The target was a DUF1127 domain-containing protein from Deinococcus.

Target sequence: MTSRTRTDRLRLRNALWQQLRTTEPGAAGFEQTLARLADLTGWDRARILAGLGLTEPDLTTRSLPARRGG

Starting nanobody, numbered sequentially along the chain: EVQLLESGGGEVQPGGSLRLSCAASGFTIGDYDMSWYRQAPGKQREWVSIIMFLGLTYYAESVKGRFTISRDNAKNTLYLQMSSLRAEDTAVYYCARGKDEGFPPFPDGADYWGQGTLVTVKP

Predicted starting complex, target first:
Amino acid sequence: MTSRTRTDRLRLRNALWQQLRTTEPGAAGFEQTLARLADLTGWDRARILAGLGLTEPDLTTRSLPARRGG
Amino acid sequence: EVQLLESGGGEVQPGGSLRLSCAASGFTIGDYDMSWYRQAPGKQREWVSIIMFLGLTYYAESVKGRFTISRDNAKNTLYLQMSSLRAEDTAVYYCARGKDEGFPPFPDGADYWGQGTLVTVKP
């Protein structure tokens, strides 16, 4: 609705997209960044993964510890 | 007031190249995500490519390595350079402005559309 809020949302969205693109699926921080992007945009994780060219198996191949590092 | 006017469509041989243009008016394209979509006869409209606010670009898997999206902010114009064209690329191509809440690769992410320009890839 507002111009200032719009610019902030788009800038953050772009930053989170870029961060996901440079983070290995299933690595530490990936799930947190994905969750932040989902919260910001209202899109579910499957849609975000598809937009990055990824699938759910890419994440299950990596361990599921929440923000444990590595 | 917002208008998107595509041009550059036509007939081309397989393996050929074509450059589409989309002249925008009523807004500044550099302030928005801008996308190309396409619709082949009997198919649903599908997303082709996006250039985001700040210049990041993404492509549908079917066109990666063959198509390049770009923009010229001074001319307020969006481009799609198509190469290595195939029969499956035959479609009406649409220029679109992204919604603020749209997730870039999805076709439901646009609020304004051009009239379309036809690309036909022939043997």

Every structure and every effect on binding described here was predicted by computer, not measured.

## Design 1: Positions 58 and 100

The first swaps, p.Tyr58Asp/p.Asp100Leu, added a negative charge to the nanobody's CDR2 loop and removed one from CDR3. The starting nanobody could not be placed reliably on the target, so neither old residue had clear partners.

By the model, the pair made binding less likely, and the start remained the template, the best design so far. Placement was still uncertain, leaving no contacts to explain why.

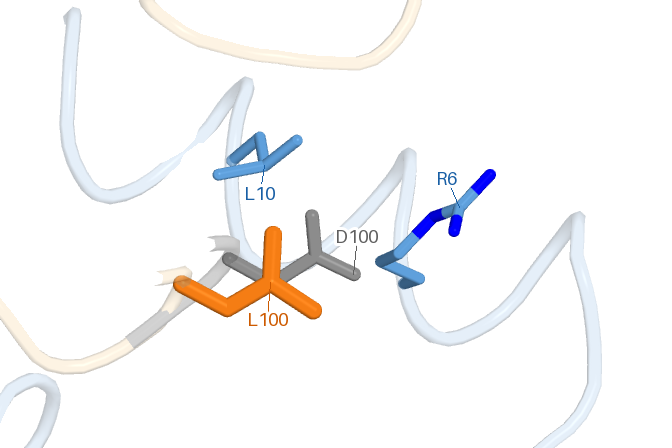
The p.Asp100Leu swap, with the old side chain in gray, the new one in orange, and target Arg6 and Leu10 in blue. Dashes in these pictures mark polar contacts in a single prediction; the text counts only contacts that most of the models share.

## Design 2: Position 105

With p.Pro105Phe, an aromatic ring replaced a CDR3 proline whose contacts were likewise unknown.

The model rated this design far more likely to bind, and it became the template. Phe105 rested against target Trp17, suggesting that the meeting of aromatic surfaces gave the loop a foothold. Losing proline's backbone constraint may also have helped.

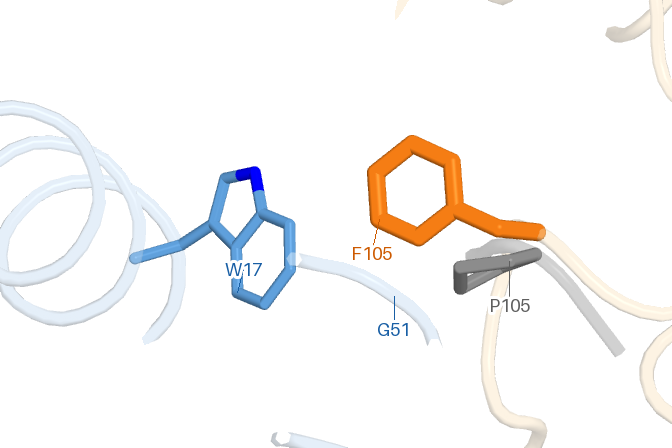
The p.Pro105Phe swap with target Trp17 and Gly51.

## Design 3: Positions 54 and 101

Next, p.Leu54Gly/p.Glu101Asp trimmed two residues. Leu54 in CDR2 had leaned on target Arg11, while Glu101 in CDR3 had a salt bridge to target Arg9 and a backbone hydrogen bond to target Trp43.

Binding was predicted to be more likely, and both swaps were carried forward. Asp101 kept the same interactions, whereas Gly54 had no steady partner. A more flexible CDR2 or a shorter acid may have fitted better, but their effects could not be separated.

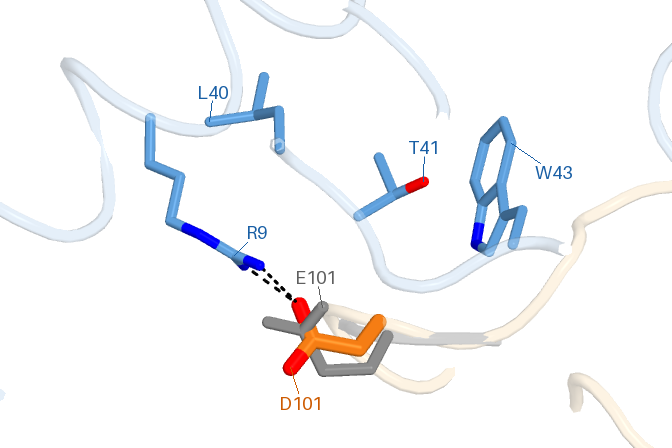
The p.Glu101Asp swap with target Arg9, Leu40, Thr41 and Trp43.

## Design 4: Positions 53 and 103

Two phenylalanines changed in p.Phe53Asn/p.Phe103Trp. Phe53 in CDR2 had touched target Thr7 and Leu10, with a backbone hydrogen bond to Asn14. Phe103 in CDR3 had nestled among target Trp43, Arg47, Ile48 and Gly51.

The result was far less likely to bind, by the model. Asn53 lost target Thr7, while Trp103 kept the old partners and added target Trp17. Binder Gly102 also gained a backbone hydrogen bond to target Trp43. Lost nonpolar surface at 53 or crowding at 103 could have outweighed those gains.

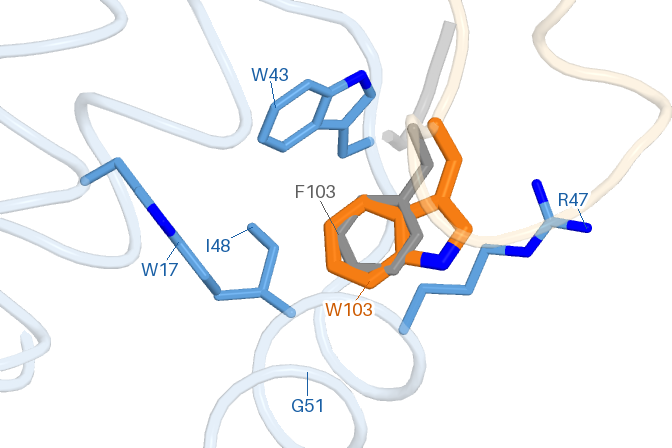
The p.Phe103Trp swap among target Trp17, Trp43, Arg47, Ile48 and Gly51.

## Design 5: Position 104

The swap p.Pro104Tyr replaced a CDR3 proline that had lain against target Trp43.

Predicted binding became far more likely, making this the new template. Tyr104 both pressed against target Trp17 and hydrogen-bonded to it. Binder Phe105 left that tryptophan as Phe103 reached it, and binder Asp100 gained contact with target Leu10 and a backbone hydrogen bond to target Arg13. The tyrosine seemed to settle the surrounding loop.

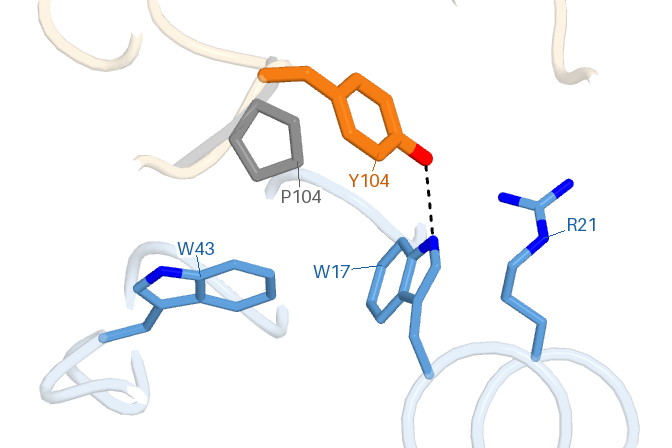
The p.Pro104Tyr swap with target Trp17, Arg21 and Trp43.

## Design 6: Position 106

In p.Phe106Val, a small branched side chain replaced the CDR3 ring resting on target Arg47.

The model judged binding far less likely. Val106 found no lasting partner, binder Phe103 lost target Trp17 and Gly51, and binder Asp100 lost target Leu10. The ring probably both covered the arginine and braced the loop.

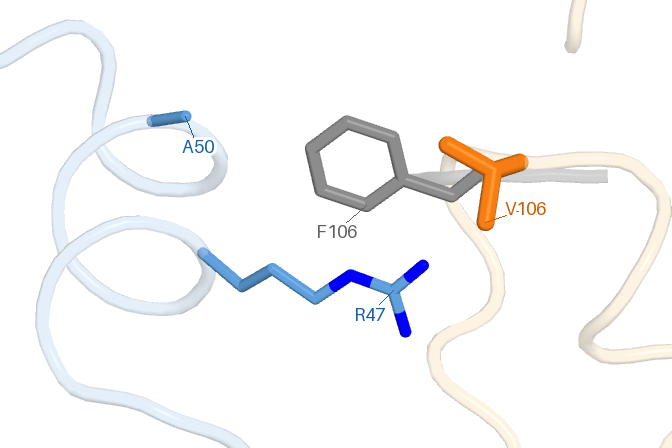
The p.Phe106Val swap with target Arg47 and Ala50.

## Design 7: Position 102

Gly102 in CDR3 had only grazed target Trp43, and p.Gly102Val gave it a side chain.

This design came out less likely to bind in the model. Valine merely brushed target Trp43 and Arg47. Although binder Leu56 reached target Asn14, binder Asp100 and Asp101 lost their backbone hydrogen bonds to the target, and Asp100 left target Leu10. Glycine may have allowed a backbone shape that valine resisted.

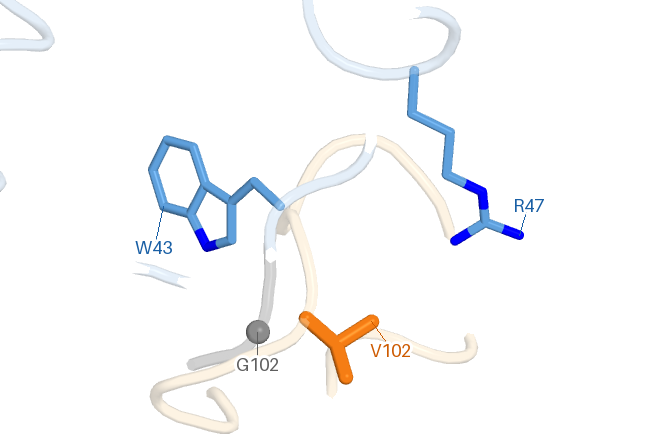
The p.Gly102Val swap with target Trp43 and Arg47.

## Design 8: Position 104

With p.Tyr104Asn, a small amide replaced the tyrosine that had touched and hydrogen-bonded to target Trp17.

By the model, binding was far less likely. Asn104 made no stable contact, binder Phe105 shifted from target Ala50 back to Trp17, and binder Asp100 lost target Leu10 and Arg13. A polar group without tyrosine's reach and ring was apparently not enough.

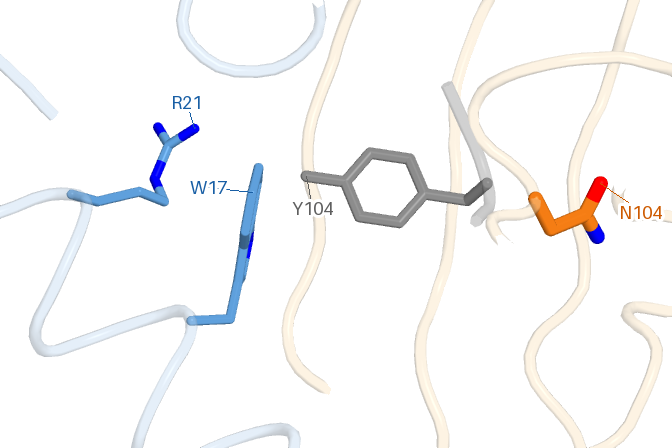
The p.Tyr104Asn swap with target Trp17 and Arg21.

## Design 9: Position 105

The swap p.Phe105Asn removed a ring that, in this template, lay over target Ala50 and Gly51.

The modelled likelihood of binding fell. Asn105 only skimmed target Gly51. Such small residues leave a shallow patch on a helix, which a broad nonpolar ring presumably covered better than a short amide.

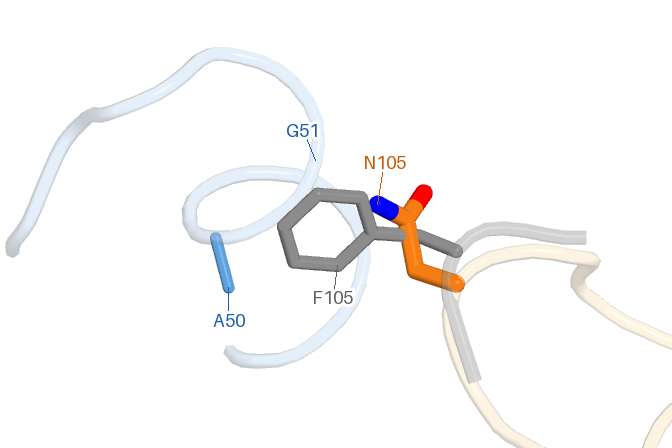
The p.Phe105Asn swap with target Ala50 and Gly51.

## Design 10: Position 100

Next, p.Asp100Glu lengthened a CDR3 acid. Asp100 had touched target Arg6 and Leu10, with a salt bridge to Arg6 and a backbone hydrogen bond to Arg13.

The model found this design about as likely to bind, so the template stayed. Glu100 held on to target Arg6, salt bridge included, but lost the other partners. The charge pairing may have mattered more than those contacts.

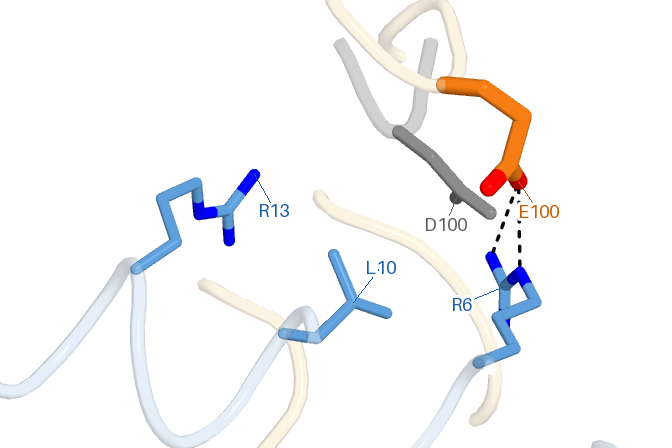
The p.Asp100Glu swap with target Arg6, Leu10 and Arg13.

## Design 11: Position 58

In CDR2, p.Tyr58Phe took the hydroxyl off a tyrosine that had sat against target Trp17 and Arg21 and hydrogen-bonded to Gln18.

The predicted chance of binding hardly moved, and the swap was not kept. Phe58 retained the ring contacts without the hydrogen bond, and binder Tyr104 picked up target Gly70. The ring appeared to be the useful part at 58.

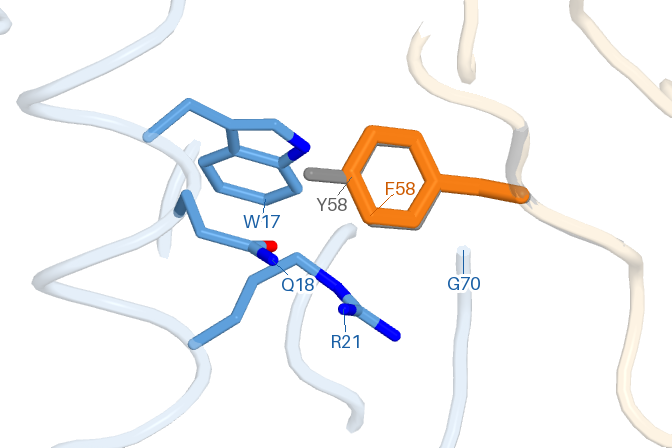
The p.Tyr58Phe swap with target Trp17, Gln18, Arg21 and Gly70.

## Design 12: Position 103

The swap p.Phe103Gly deleted the side chain lodged among target Trp17, Trp43, Arg47, Ile48 and Gly51.

Binding became far less likely, according to the model. Gly103 only brushed target Trp43 and Arg47, and binder Phe105 traded target Ala50 for Trp17. This probably left a largely nonpolar hollow unfilled.

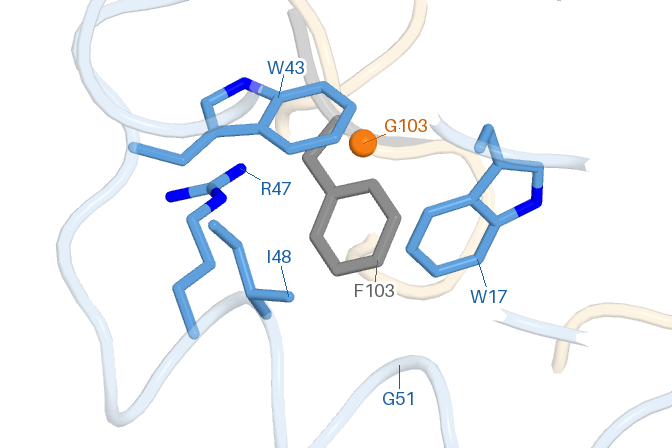
The p.Phe103Gly swap among target Trp17, Trp43, Arg47, Ile48 and Gly51.

## Design 13: Positions 104 and 106

Together, p.Tyr104Val/p.Phe106Trp shrank the residue bonded to target Trp17 and enlarged the ring on target Arg47.

The model considered the combination far less likely to bind. Trp106 stayed on target Arg47, but Val104 met target Trp43 instead of Trp17. Binder Phe103 also lost Trp17, and binder Asp100 lost target Leu10 and Arg13, though binder Gly102 gained a backbone hydrogen bond to Trp43. Losing tyrosine was a plausible cause, but Trp106 was never tested alone.

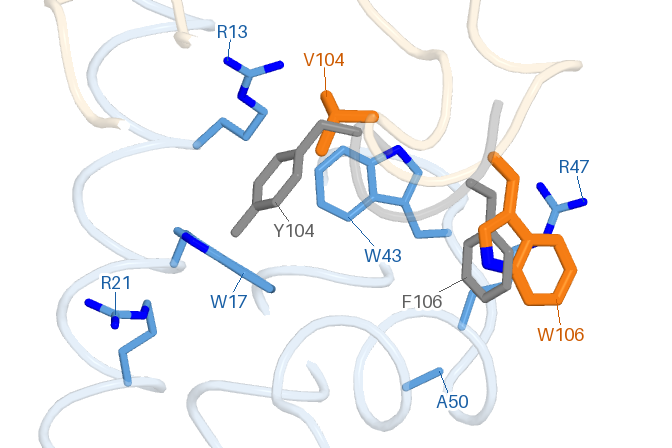
The p.Tyr104Val/p.Phe106Trp swaps with target residues including Trp17, Trp43 and Arg47.

## Design 14: Position 104

With p.Tyr104Phe, the tyrosine that had rested on and hydrogen-bonded to target Trp17 lost its hydroxyl.

This made binding far less likely in the model. Phe104 touched target Arg13, Trp17 and Trp43 but formed no hydrogen bond. Binder Asp100 lost its backbone bond to target Arg13, and binder Phe105 moved from target Ala50 to Trp17. Unlike at 58, the hydroxyl here seemed to hold both ring and loop in place.

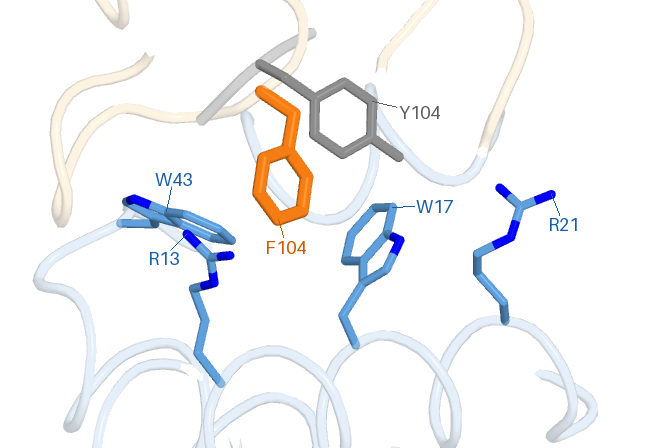
The p.Tyr104Phe swap with target Arg13, Trp17, Arg21 and Trp43.

## Design 15: Position 103

In p.Phe103Pro, proline replaced the aromatic ring surrounded by target Trp17, Trp43, Arg47, Ile48 and Gly51.

The computed likelihood of binding dropped steeply. Pro103 kept only target Trp43 and Arg47, while binder Phe105 left target Ala50 for Trp17, Trp43 and Arg47. Proline was probably too compact to fill the site, even with its neighbour moving in.

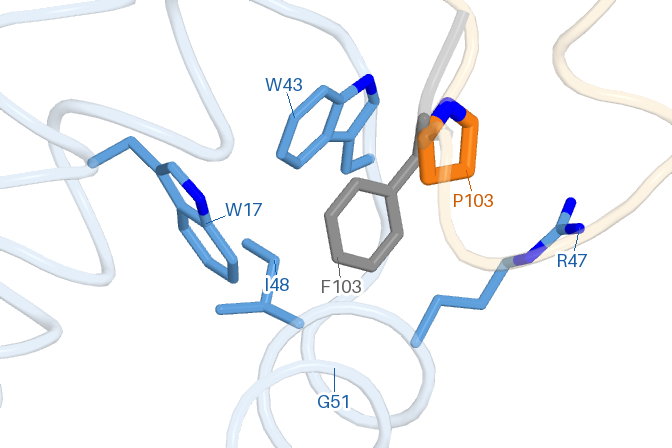
The p.Phe103Pro swap among target Trp17, Trp43, Arg47, Ile48 and Gly51.

## Design 16: Position 31

Over in CDR1, p.Asp31Asn neutralized a residue with a backbone hydrogen bond to target Arg6.

Binding was about equally likely by the model, and the template was unchanged. Asn31 kept the bond, which presumably did not need the charge, and binder Tyr104 gained contact with target Gly70.

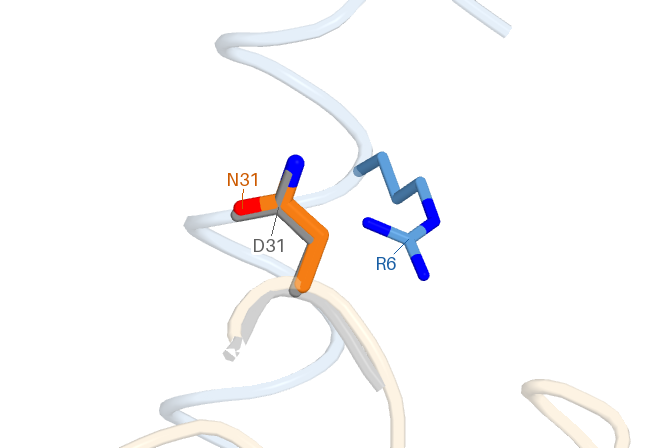
The p.Asp31Asn swap with target Arg6.

## Design 17: Positions 58 and 104

The swaps p.Tyr58Leu/p.Tyr104Ile made two tyrosines aliphatic. Both had touched target Trp17, with Tyr58 also reaching target Gln18 and Arg21.

The model rated the design far less likely to bind. Leu58 kept target Trp17 and Arg21 but lost the Gln18 bond, and Ile104 lay against target Trp43 instead of Trp17. The other CDR3 contacts shifted as in design 13, which pointed to position 104 without isolating it.

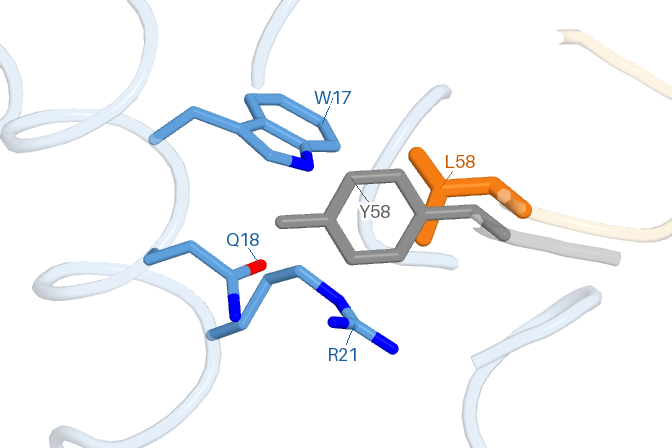
The p.Tyr58Leu swap with target Trp17, Gln18 and Arg21.

## What this target wants

The best overall was design 5, carrying p.Leu54Gly/p.Glu101Asp/p.Pro104Tyr/p.Pro105Phe. It had a confidently predicted interface and was, by the model, far more likely to bind than the start.

Final sequence: EVQLLESGGGEVQPGGSLRLSCAASGFTIGDYDMSWYRQAPGKQREWVSIIMFGGLTYYAESVKGRFTISRDNAKNTLYLQMSSLRAEDTAVYYCARGKDDGFYFFPDGADYWGQGTLVTVKP

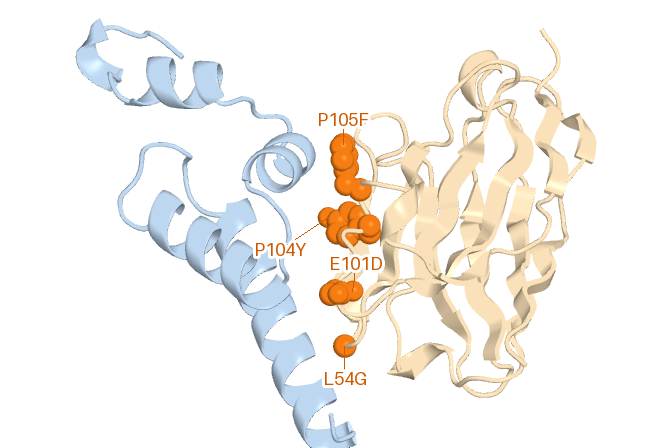
The final complex, with the target in pale blue, the binder in pale orange and side chains that differ from the start as orange spheres.

Above all, the predictions favored a run of aromatic residues in CDR3. Phe103 filled the space between the target's Trp17, Trp43 and the helix bearing Ile48. Tyr104 offered target Trp17 both a ring and a hydrogen bond, Phe105 covered target Ala50 and Gly51, and Phe106 lay against target Arg47. In CDR2, Phe53 met target Thr7 and Leu10, and either tyrosine or phenylalanine served at 58.

Around these rings, binder acids met target arginines: Asp33 paired with Arg13, Asp100 with Arg6, and Asp108 with Arg47. Glutamate did about as well at 100, as did asparagine at 31, while 33 and 108 were never varied.

The predictions argued against valine in place of Gly102, against smaller nonaromatic residues at 103, 105 or 106, and against giving up Tyr104, even for phenylalanine.